Target, a bacterial glutaredoxin: MDTTQQRIIDIVKNNNVVLFVKGTEQLPMCGFSSSAISILRACGVENIFTFNVEDENVRQGIREYSNFPTFPQLYVKGEFIGGSDIMVEMYENGELQKVLNA

Starting binder, a 69-residue minibinder: MEPESEEERALRRELRKMLRELSKLIRRYNRIRRRAAEEGGPSEPPERILKILSAAYLAVFRALMALSQ

Here is the predicted structure of the unmutated complex.
């Protein structure tokens, strides 16, 4: 059993909104993570459950879990949603707000 | 501060568009994989496609980053 995969599963299943980022909610390390945090705040997410993925083993585990190679990565109710690019599109068309409020 | 040319801005927009489309495909195939796993079916075909899409996304992402420096 891969304990990294099990930890990722536990995180995304036990939290409504999970954002894996480089950095923290207050100090995002890249522009894509900063955009993702700003969008979630605009949607009214009060406390973003962010995980700083500076550990390369954890980063690789998350990439393998979603088959998505970059950060940030958004999960809502255990489902992989996407990174900052799709979050922008979904925010502009209202779909992200629906998913977050469902 | 090095201003981007119009050609560089256009290329950046096109690369970002490609990333959005690849993200949509990755999300779609993750849903197919998740649904198959819930039903006890095989997940190998969606997983193979996801690995290819992941590599494509990363290649486009690297091209976009190269425009930044």
């Amino acid at each position: 059993m891969d304990t990294t995969q099990q930890r990722i599963i536990d995180i995304v299943k036990n939290n409504n909104v999970v954002l894996f980022v480089k950095g923290t909610e207050q100090l995002p390390m890249c522009g894509f993570s900063s955009s993702a945090i700003s969008i979630l705040r605009a949607c009214g997410v009060e406390n973003i459950f962010t995980f700083n993925v500076e550990d390369e083993n954890v980063r690789q585990g998350i990439r393998e879990y979603s088959n998505f190679p970059t950060f940030p990565q958004l999960y809502v109710k255990g489902e992989f949603i996407g990174g900052s690019d799709i979050m922008v599109e979904m925010y502009e068309n209202g779909e992200l707000q629906k998913v977050l409020n469902a | 501060m090095e201003p981007e040319s119009e050609e560089e801005r256009a290329l950046r927009r096109e690369l970002r568009k490609m990333l959005r489309e690849l993200s949509k495909l990755i999300r779609r195939y993750n849903r197919i994989r998740r649904r198959a796993a819930e039903e006890g079916g095989p997940s190998e075909p969606p997983e193979r496609i996801l690995k290819i899409l992941s590599a494509a996304y990363l290649a486009v992402f690297r091209a976009l980053m190269a425009l930044s420096q």

All structures and binding effects described here are computed, not measured.

## Design 1: L50I+K51R

In the binder's second helix, L50 rests against target N67 and K51 grazes it. If we introduce L50I+K51R, what we see is looser predicted binding, and the starting binder remains the parent sequence. The variant cannot be placed reliably on the target. Isoleucine branches closer to the backbone than leucine and may fit N67 less well, though either mutation could be responsible.

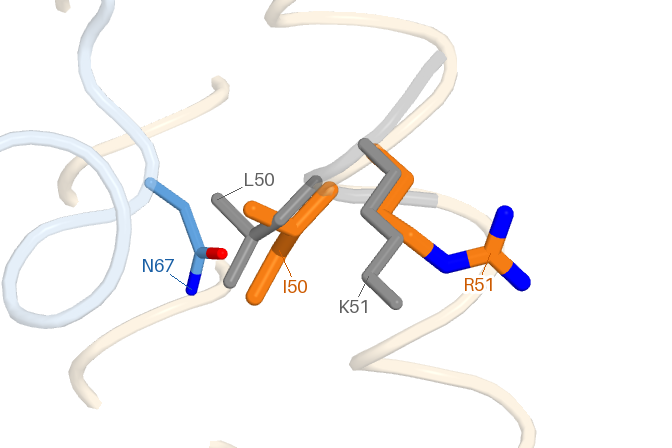
L50I+K51R beside target N67, with old side chains in gray, new ones in orange and target residues in blue. Dashes in these pictures mark polar contacts in a single prediction; the text follows the consensus of the predictions, so the two can differ.

## Design 2: S23V+R33K

In the first helix, S23 lightly touches target F68 and I86, while R33 hydrogen-bonds to the backbone of target Y65. The predicted effect of S23V+R33K on binding is favorable, and this becomes the parent sequence.

V23 nestles against F68 and I86, whereas K33 gives up the hydrogen bond and only brushes target N67. Nearby, binder I26 moves from F68 to N67, R27 gains contact with target F80, and N30 adds a hydrogen bond to N67. Replacing a small hydroxyl with a nonpolar group between hydrophobic side chains plausibly explains the gain, but neither mutation is tested alone.

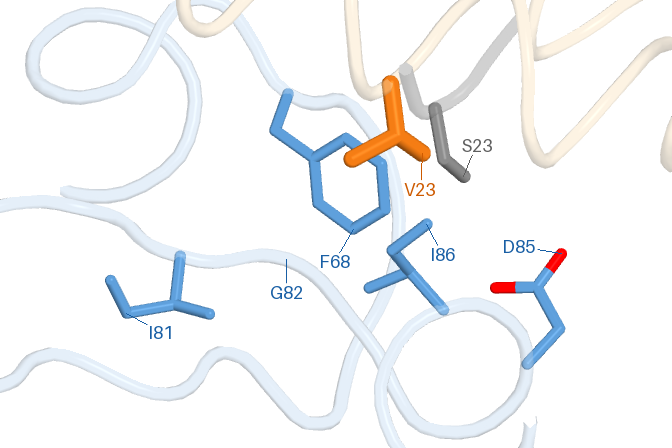
S23V among target F68, I81, G82, D85 and I86.

## Design 3: L19M+F61H

L19, in the first helix, just reaches target D85, and F61, in the second, lies against target F32 and T70. Applied to this binder, L19M+F61H yields predicted binding about equal to that of the parent sequence, which is retained. M19 still only skims D85, and H61 keeps T70 but loses F32. A smaller, more polar ring appears tolerable here.

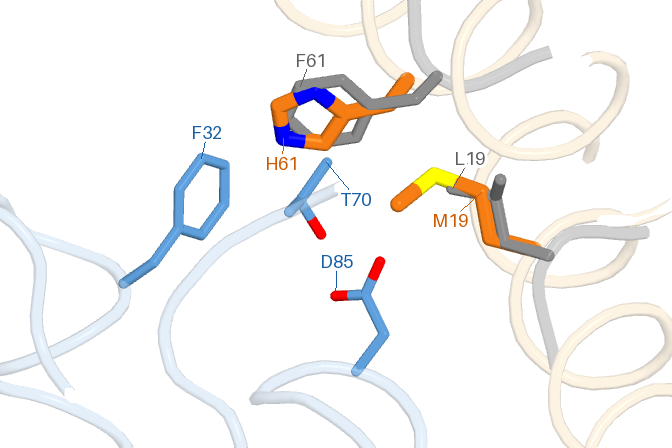
F61H and L19M with target F32, T70 and D85.

## Design 4: P42S+Y57A

P42 sits in a binder loop with no lasting target contact, while Y57, in the second helix, covers target F68, P69 and T70. Introducing P42S+Y57A gives looser modelled binding, so neither is kept. S42 also stays clear of the target, and A57 reaches only P69, although binder R27 gains a hydrogen bond to the backbone of target F80. The likely cost is the surface that the tyrosine ring buries and a methyl group cannot.

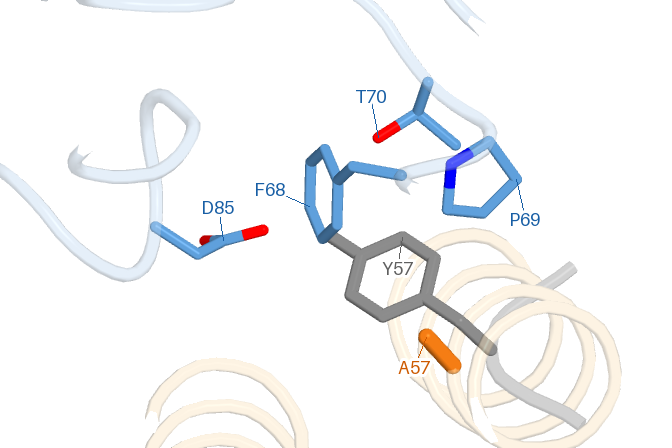
Y57A with target F68, P69, T70 and D85.

## Design 5: L11A+L19M

Both positions are in the first helix, where L11 makes no stable target contact and L19 grazes target D85. The computed effect of L11A+L19M is favorable, and both mutations enter the parent sequence.

A11 remains off the interface, while the flexible M19 side chain now settles against D85. That closer fit may help. However, L19M brought no net gain alongside F61H in design 3, so an indirect contribution from L11A is also possible.

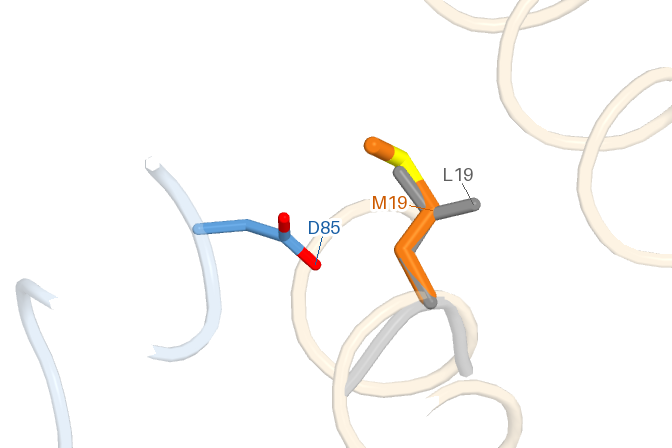
L19M next to target D85.

## Design 6: R27D+L58I

R27, in the first helix, lies along target F80 and I81, and L58, in the second, meets target P69. R27D+L58I yields a much looser predicted binder and is discarded. No dependable bound arrangement emerges. Aspartate lacks arginine's reach and puts a negative charge near target E79, while isoleucine changes the shape presented to P69. Either could disrupt the fit.

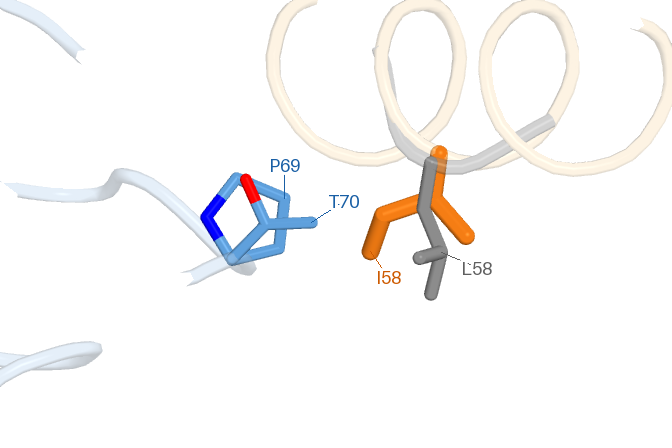
L58I near target P69 and T70, with the variant laid onto the earlier design's pose.

## Design 7: M1S+P45E

Neither M1, at the binder's N-terminus, nor P45, early in the second helix, has a steady contact with the target. With M1S+P45E, we see tighter predicted binding, and the variant becomes the parent sequence. S1 and E45 stay off the interface too, so the contacts do not explain the gain.

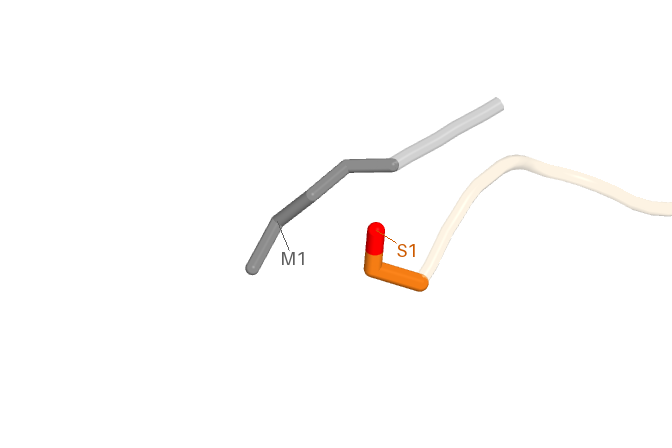
M1S, with the old binder laid onto the new pose and no target residue close enough to draw.

## Design 8: M19W+N30F

M19 leans on target D85. Further along the first helix, N30 hydrogen-bonds to target N67 and the backbone of target S66. The predicted effect of M19W+N30F is strongly unfavorable, and the parent sequence stands. The binding pose becomes uncertain. Phenylalanine cannot make asparagine's hydrogen bonds, and either bulky ring could crowd the interface.

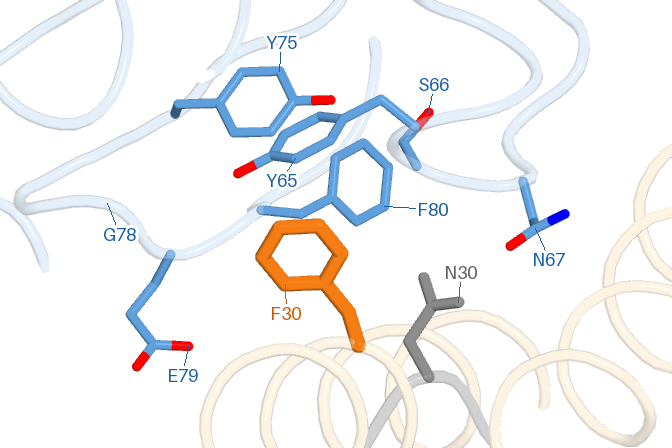
N30F with target Y65, S66, N67, Y75, G78, E79 and F80.

## Design 9: E14A+Y57A

E14, in the first helix, has no persistent target contact. Y57 covers target F68, P69 and T70 and, in this parent sequence, also hydrogen-bonds to target D85. E14A+Y57A yields a looser binder in the model and is not carried forward.

A14 stays off the interface and A57 retains only P69. New contacts from binder M19 to target F68, and from R27 to the target F80 backbone, do not compensate. Y57A has now fared worse with two different partners that lie off the interface, which points to the missing tyrosine as the cause.

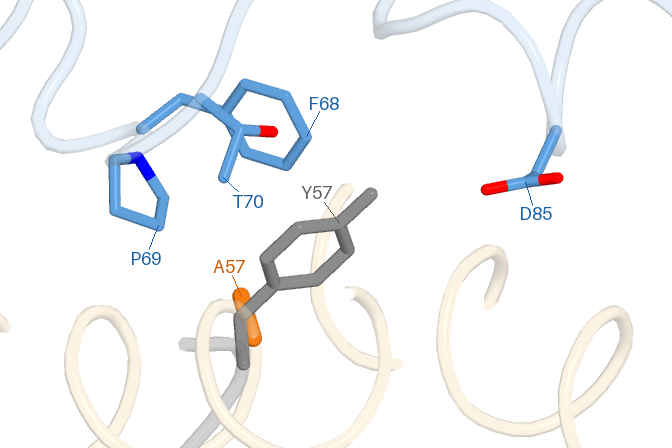
Y57A beside target F68, P69, T70 and D85.

## Design 10: R31H+K33E

In the first helix, R31 forms a salt bridge with target E79, and K33 brushes target N67. Introducing R31H+K33E gives much looser predicted binding, so the parent sequence is unchanged.

The binder shifts on the target. H31 holds no steady contact, and E33 forms a salt bridge with target K22. Histidine is shorter than arginine and mostly neutral, so it probably cannot hold E79, while the new charge pair may favor the displaced pose.

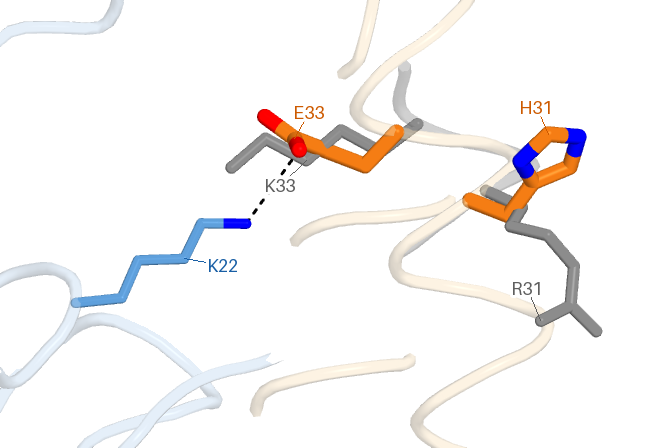
R31H+K33E and target K22, with the old binder laid onto the new pose.

## Design 11: R27D+N30L

In the current parent sequence, R27 forms a salt bridge with target E79 besides lying along F80 and I81. N30 hydrogen-bonds to target S66 and N67. The computed effect of R27D+N30L is strongly unfavorable, and both are dropped. No trustworthy pose is found. Aspartate would repel E79, and leucine, although close to asparagine in size, has no polar group to offer. Their separate costs are unknown.

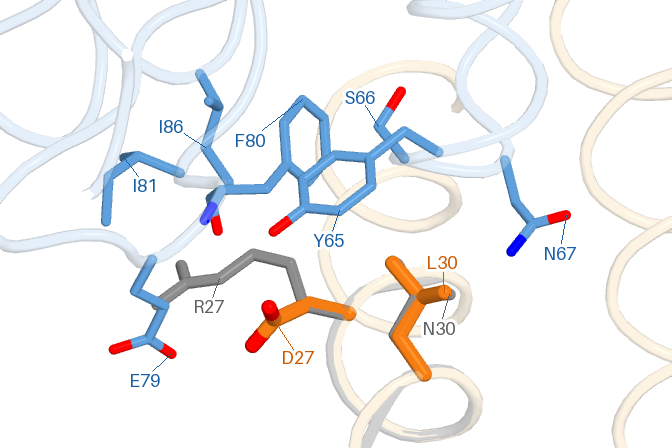
N30L and R27D with target Y65, S66, N67, E79, F80, I81 and I86, the variant laid onto the earlier design's pose.

## Design 12: F61H+L67V

In the second helix, F61 contacts target F32 and T70, while L67 has no regular partner on the target. F61H+L67V yields a binder predicted to be about equivalent to the parent sequence, which stays. This time H61 touches both F32 and T70, and V67 remains off the interface. Together with design 3, this suggests that either flat ring can serve at position 61.

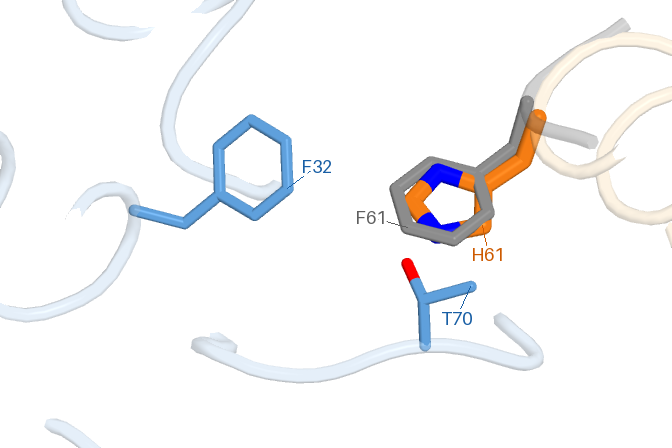
F61H against target F32 and T70.

## Design 13: A37E+M65I

A37, in the first helix, makes no lasting target contact, and M65, in the second, rests on target F32. If we introduce A37E+M65I, predicted binding holds steady, and the parent sequence is kept. E37 finds no partner, and I65 preserves the F32 contact. That aromatic ring seems to accept either nonpolar side chain.

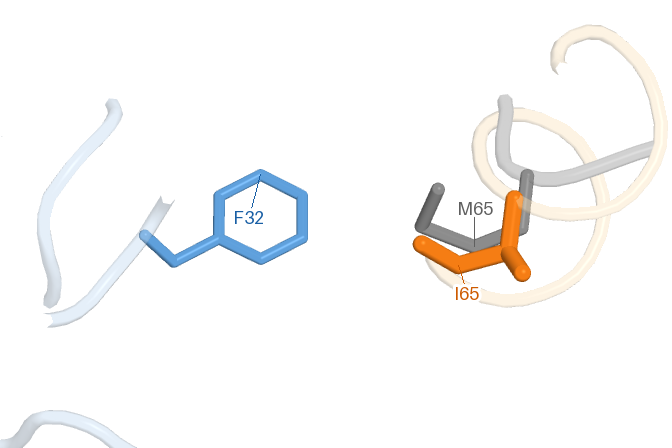
M65I next to target F32.

## Design 14: N30F+L58F

N30 supplies hydrogen bonds to target S66 and N67, and L58 sits against target P69. The modelled effect of N30F+L58F is strongly unfavorable, so neither is adopted. As in design 8, a variant carrying F30 has no reliable placement. Lost hydrogen bonding is a plausible shared cause, though F58 may also be too large beside P69.

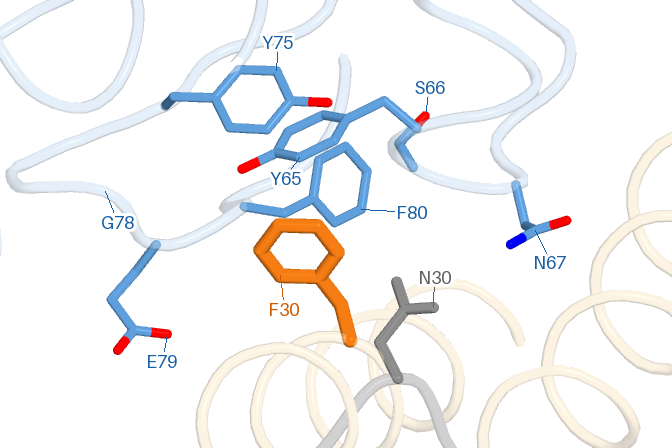
N30F among target Y65, S66, N67, Y75, G78, E79 and F80.

## Design 15: L50T+L58V

These second-helix leucines meet the same target loop, L50 at N67 and L58 at P69. L50T+L58V yields a far looser predicted binder and is set aside. The model finds no convincing complex. Threonine and valine are shorter than leucine and less favorable in helices, so they may leave gaps at the loop or weaken the helix itself.

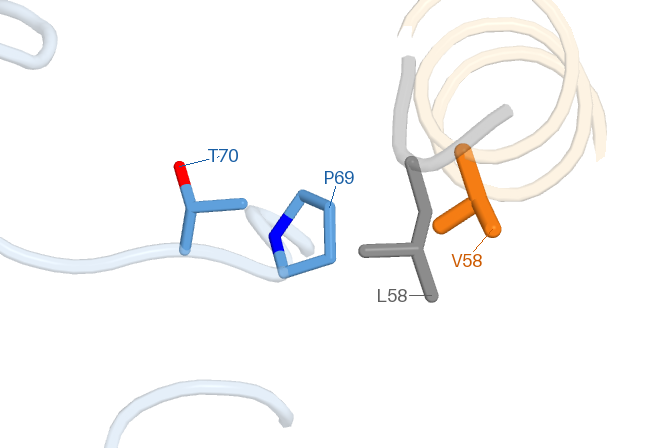
L58V near target P69 and T70, with nearby binder structure for context.

## Design 16: M19N+N30T

M19 rests against target D85, and N30 hydrogen-bonds to target N67 and the S66 backbone. With M19N+N30T, we see looser computed binding, and the parent sequence remains.

N19 only skims target D85 and I86, and T30 keeps the bond to N67 but loses S66. Binder K24 also loses its salt bridge with target E89. Binder R27 gains a hydrogen bond to the target F80 backbone, and R34 touches target Y65 and bonds to its backbone, but these are not enough. Threonine's partial hydrogen bonding may explain why this variant suffers less than those with nonpolar residues at position 30, although the accompanying mutations differ.

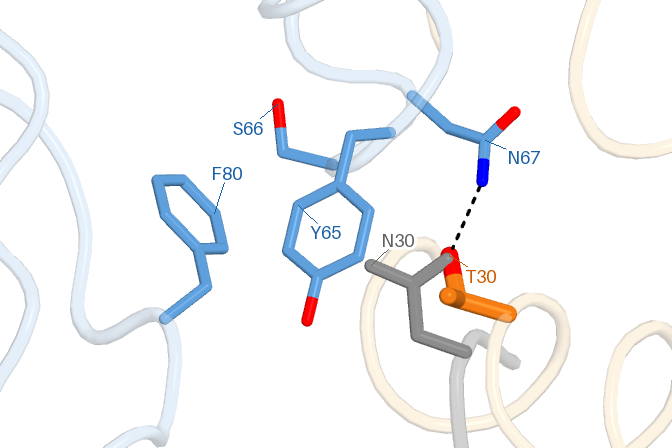
N30T with target Y65, S66, N67 and F80.

## Design 17: R27H+Y57E

R27 pairs with target E79 and lies along F80 and I81, while Y57 covers target F68, P69 and T70 and hydrogen-bonds to D85. The predicted effect of R27H+Y57E is strongly unfavorable, leaving the parent sequence in place. The complex is too uncertain to assign contacts. Histidine probably lacks the reach and charge for E79, and glutamate would put a negative charge on a largely nonpolar patch near D85.

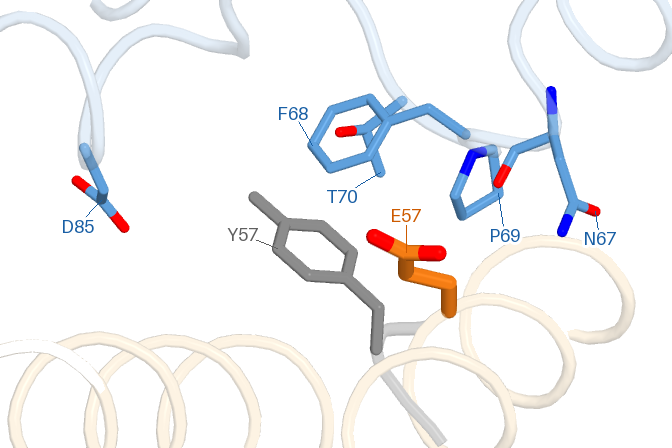
Y57E with target N67, F68, P69, T70 and D85.

## What the predictions favor

The best binder is design 7, which carries M1S+L11A+L19M+S23V+R33K+P45E. It is predicted to bind far better than the starting binder, with a confidently modelled interface.

Final sequence: SEPESEEERAARRELRKMMRELVKLIRRYNRIKRRAAEEGGPSEEPERILKILSAAYLAVFRALMALSQ

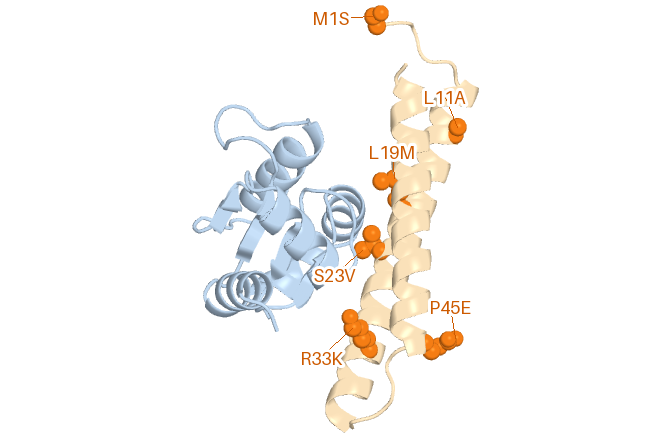
The whole final complex, with the target in pale blue, the binder in pale orange and side chains that differ from the start as orange spheres.

On the first helix, the predictions favor long, positively charged side chains facing the target's acidic residues: R27 and R31 at E79, and R20 and K24 at E89. Between them, a small nonpolar residue such as V23 suits target F68 and I86, and M19 fits against D85. Binder I26 rests on target N67, and position 30 appears to prefer asparagine, which hydrogen-bonds to both N67 and the S66 backbone.

On the second helix, they favor tyrosine at 57, covering target F68, P69 and T70 and bonding to D85, with leucines at 50 and 58 against N67 and P69. The edge at target F32 is more permissive, accepting phenylalanine or histidine at 61 and methionine or isoleucine at 65.

The changes to avoid are shortening or removing the charge of R27 or R31, making position 30 nonpolar, stripping the ring from 57, and reshaping the leucines at 50 and 58. Because every mutation comes paired with another, these preferences are inferences, best supported where a position fares similarly with different partners.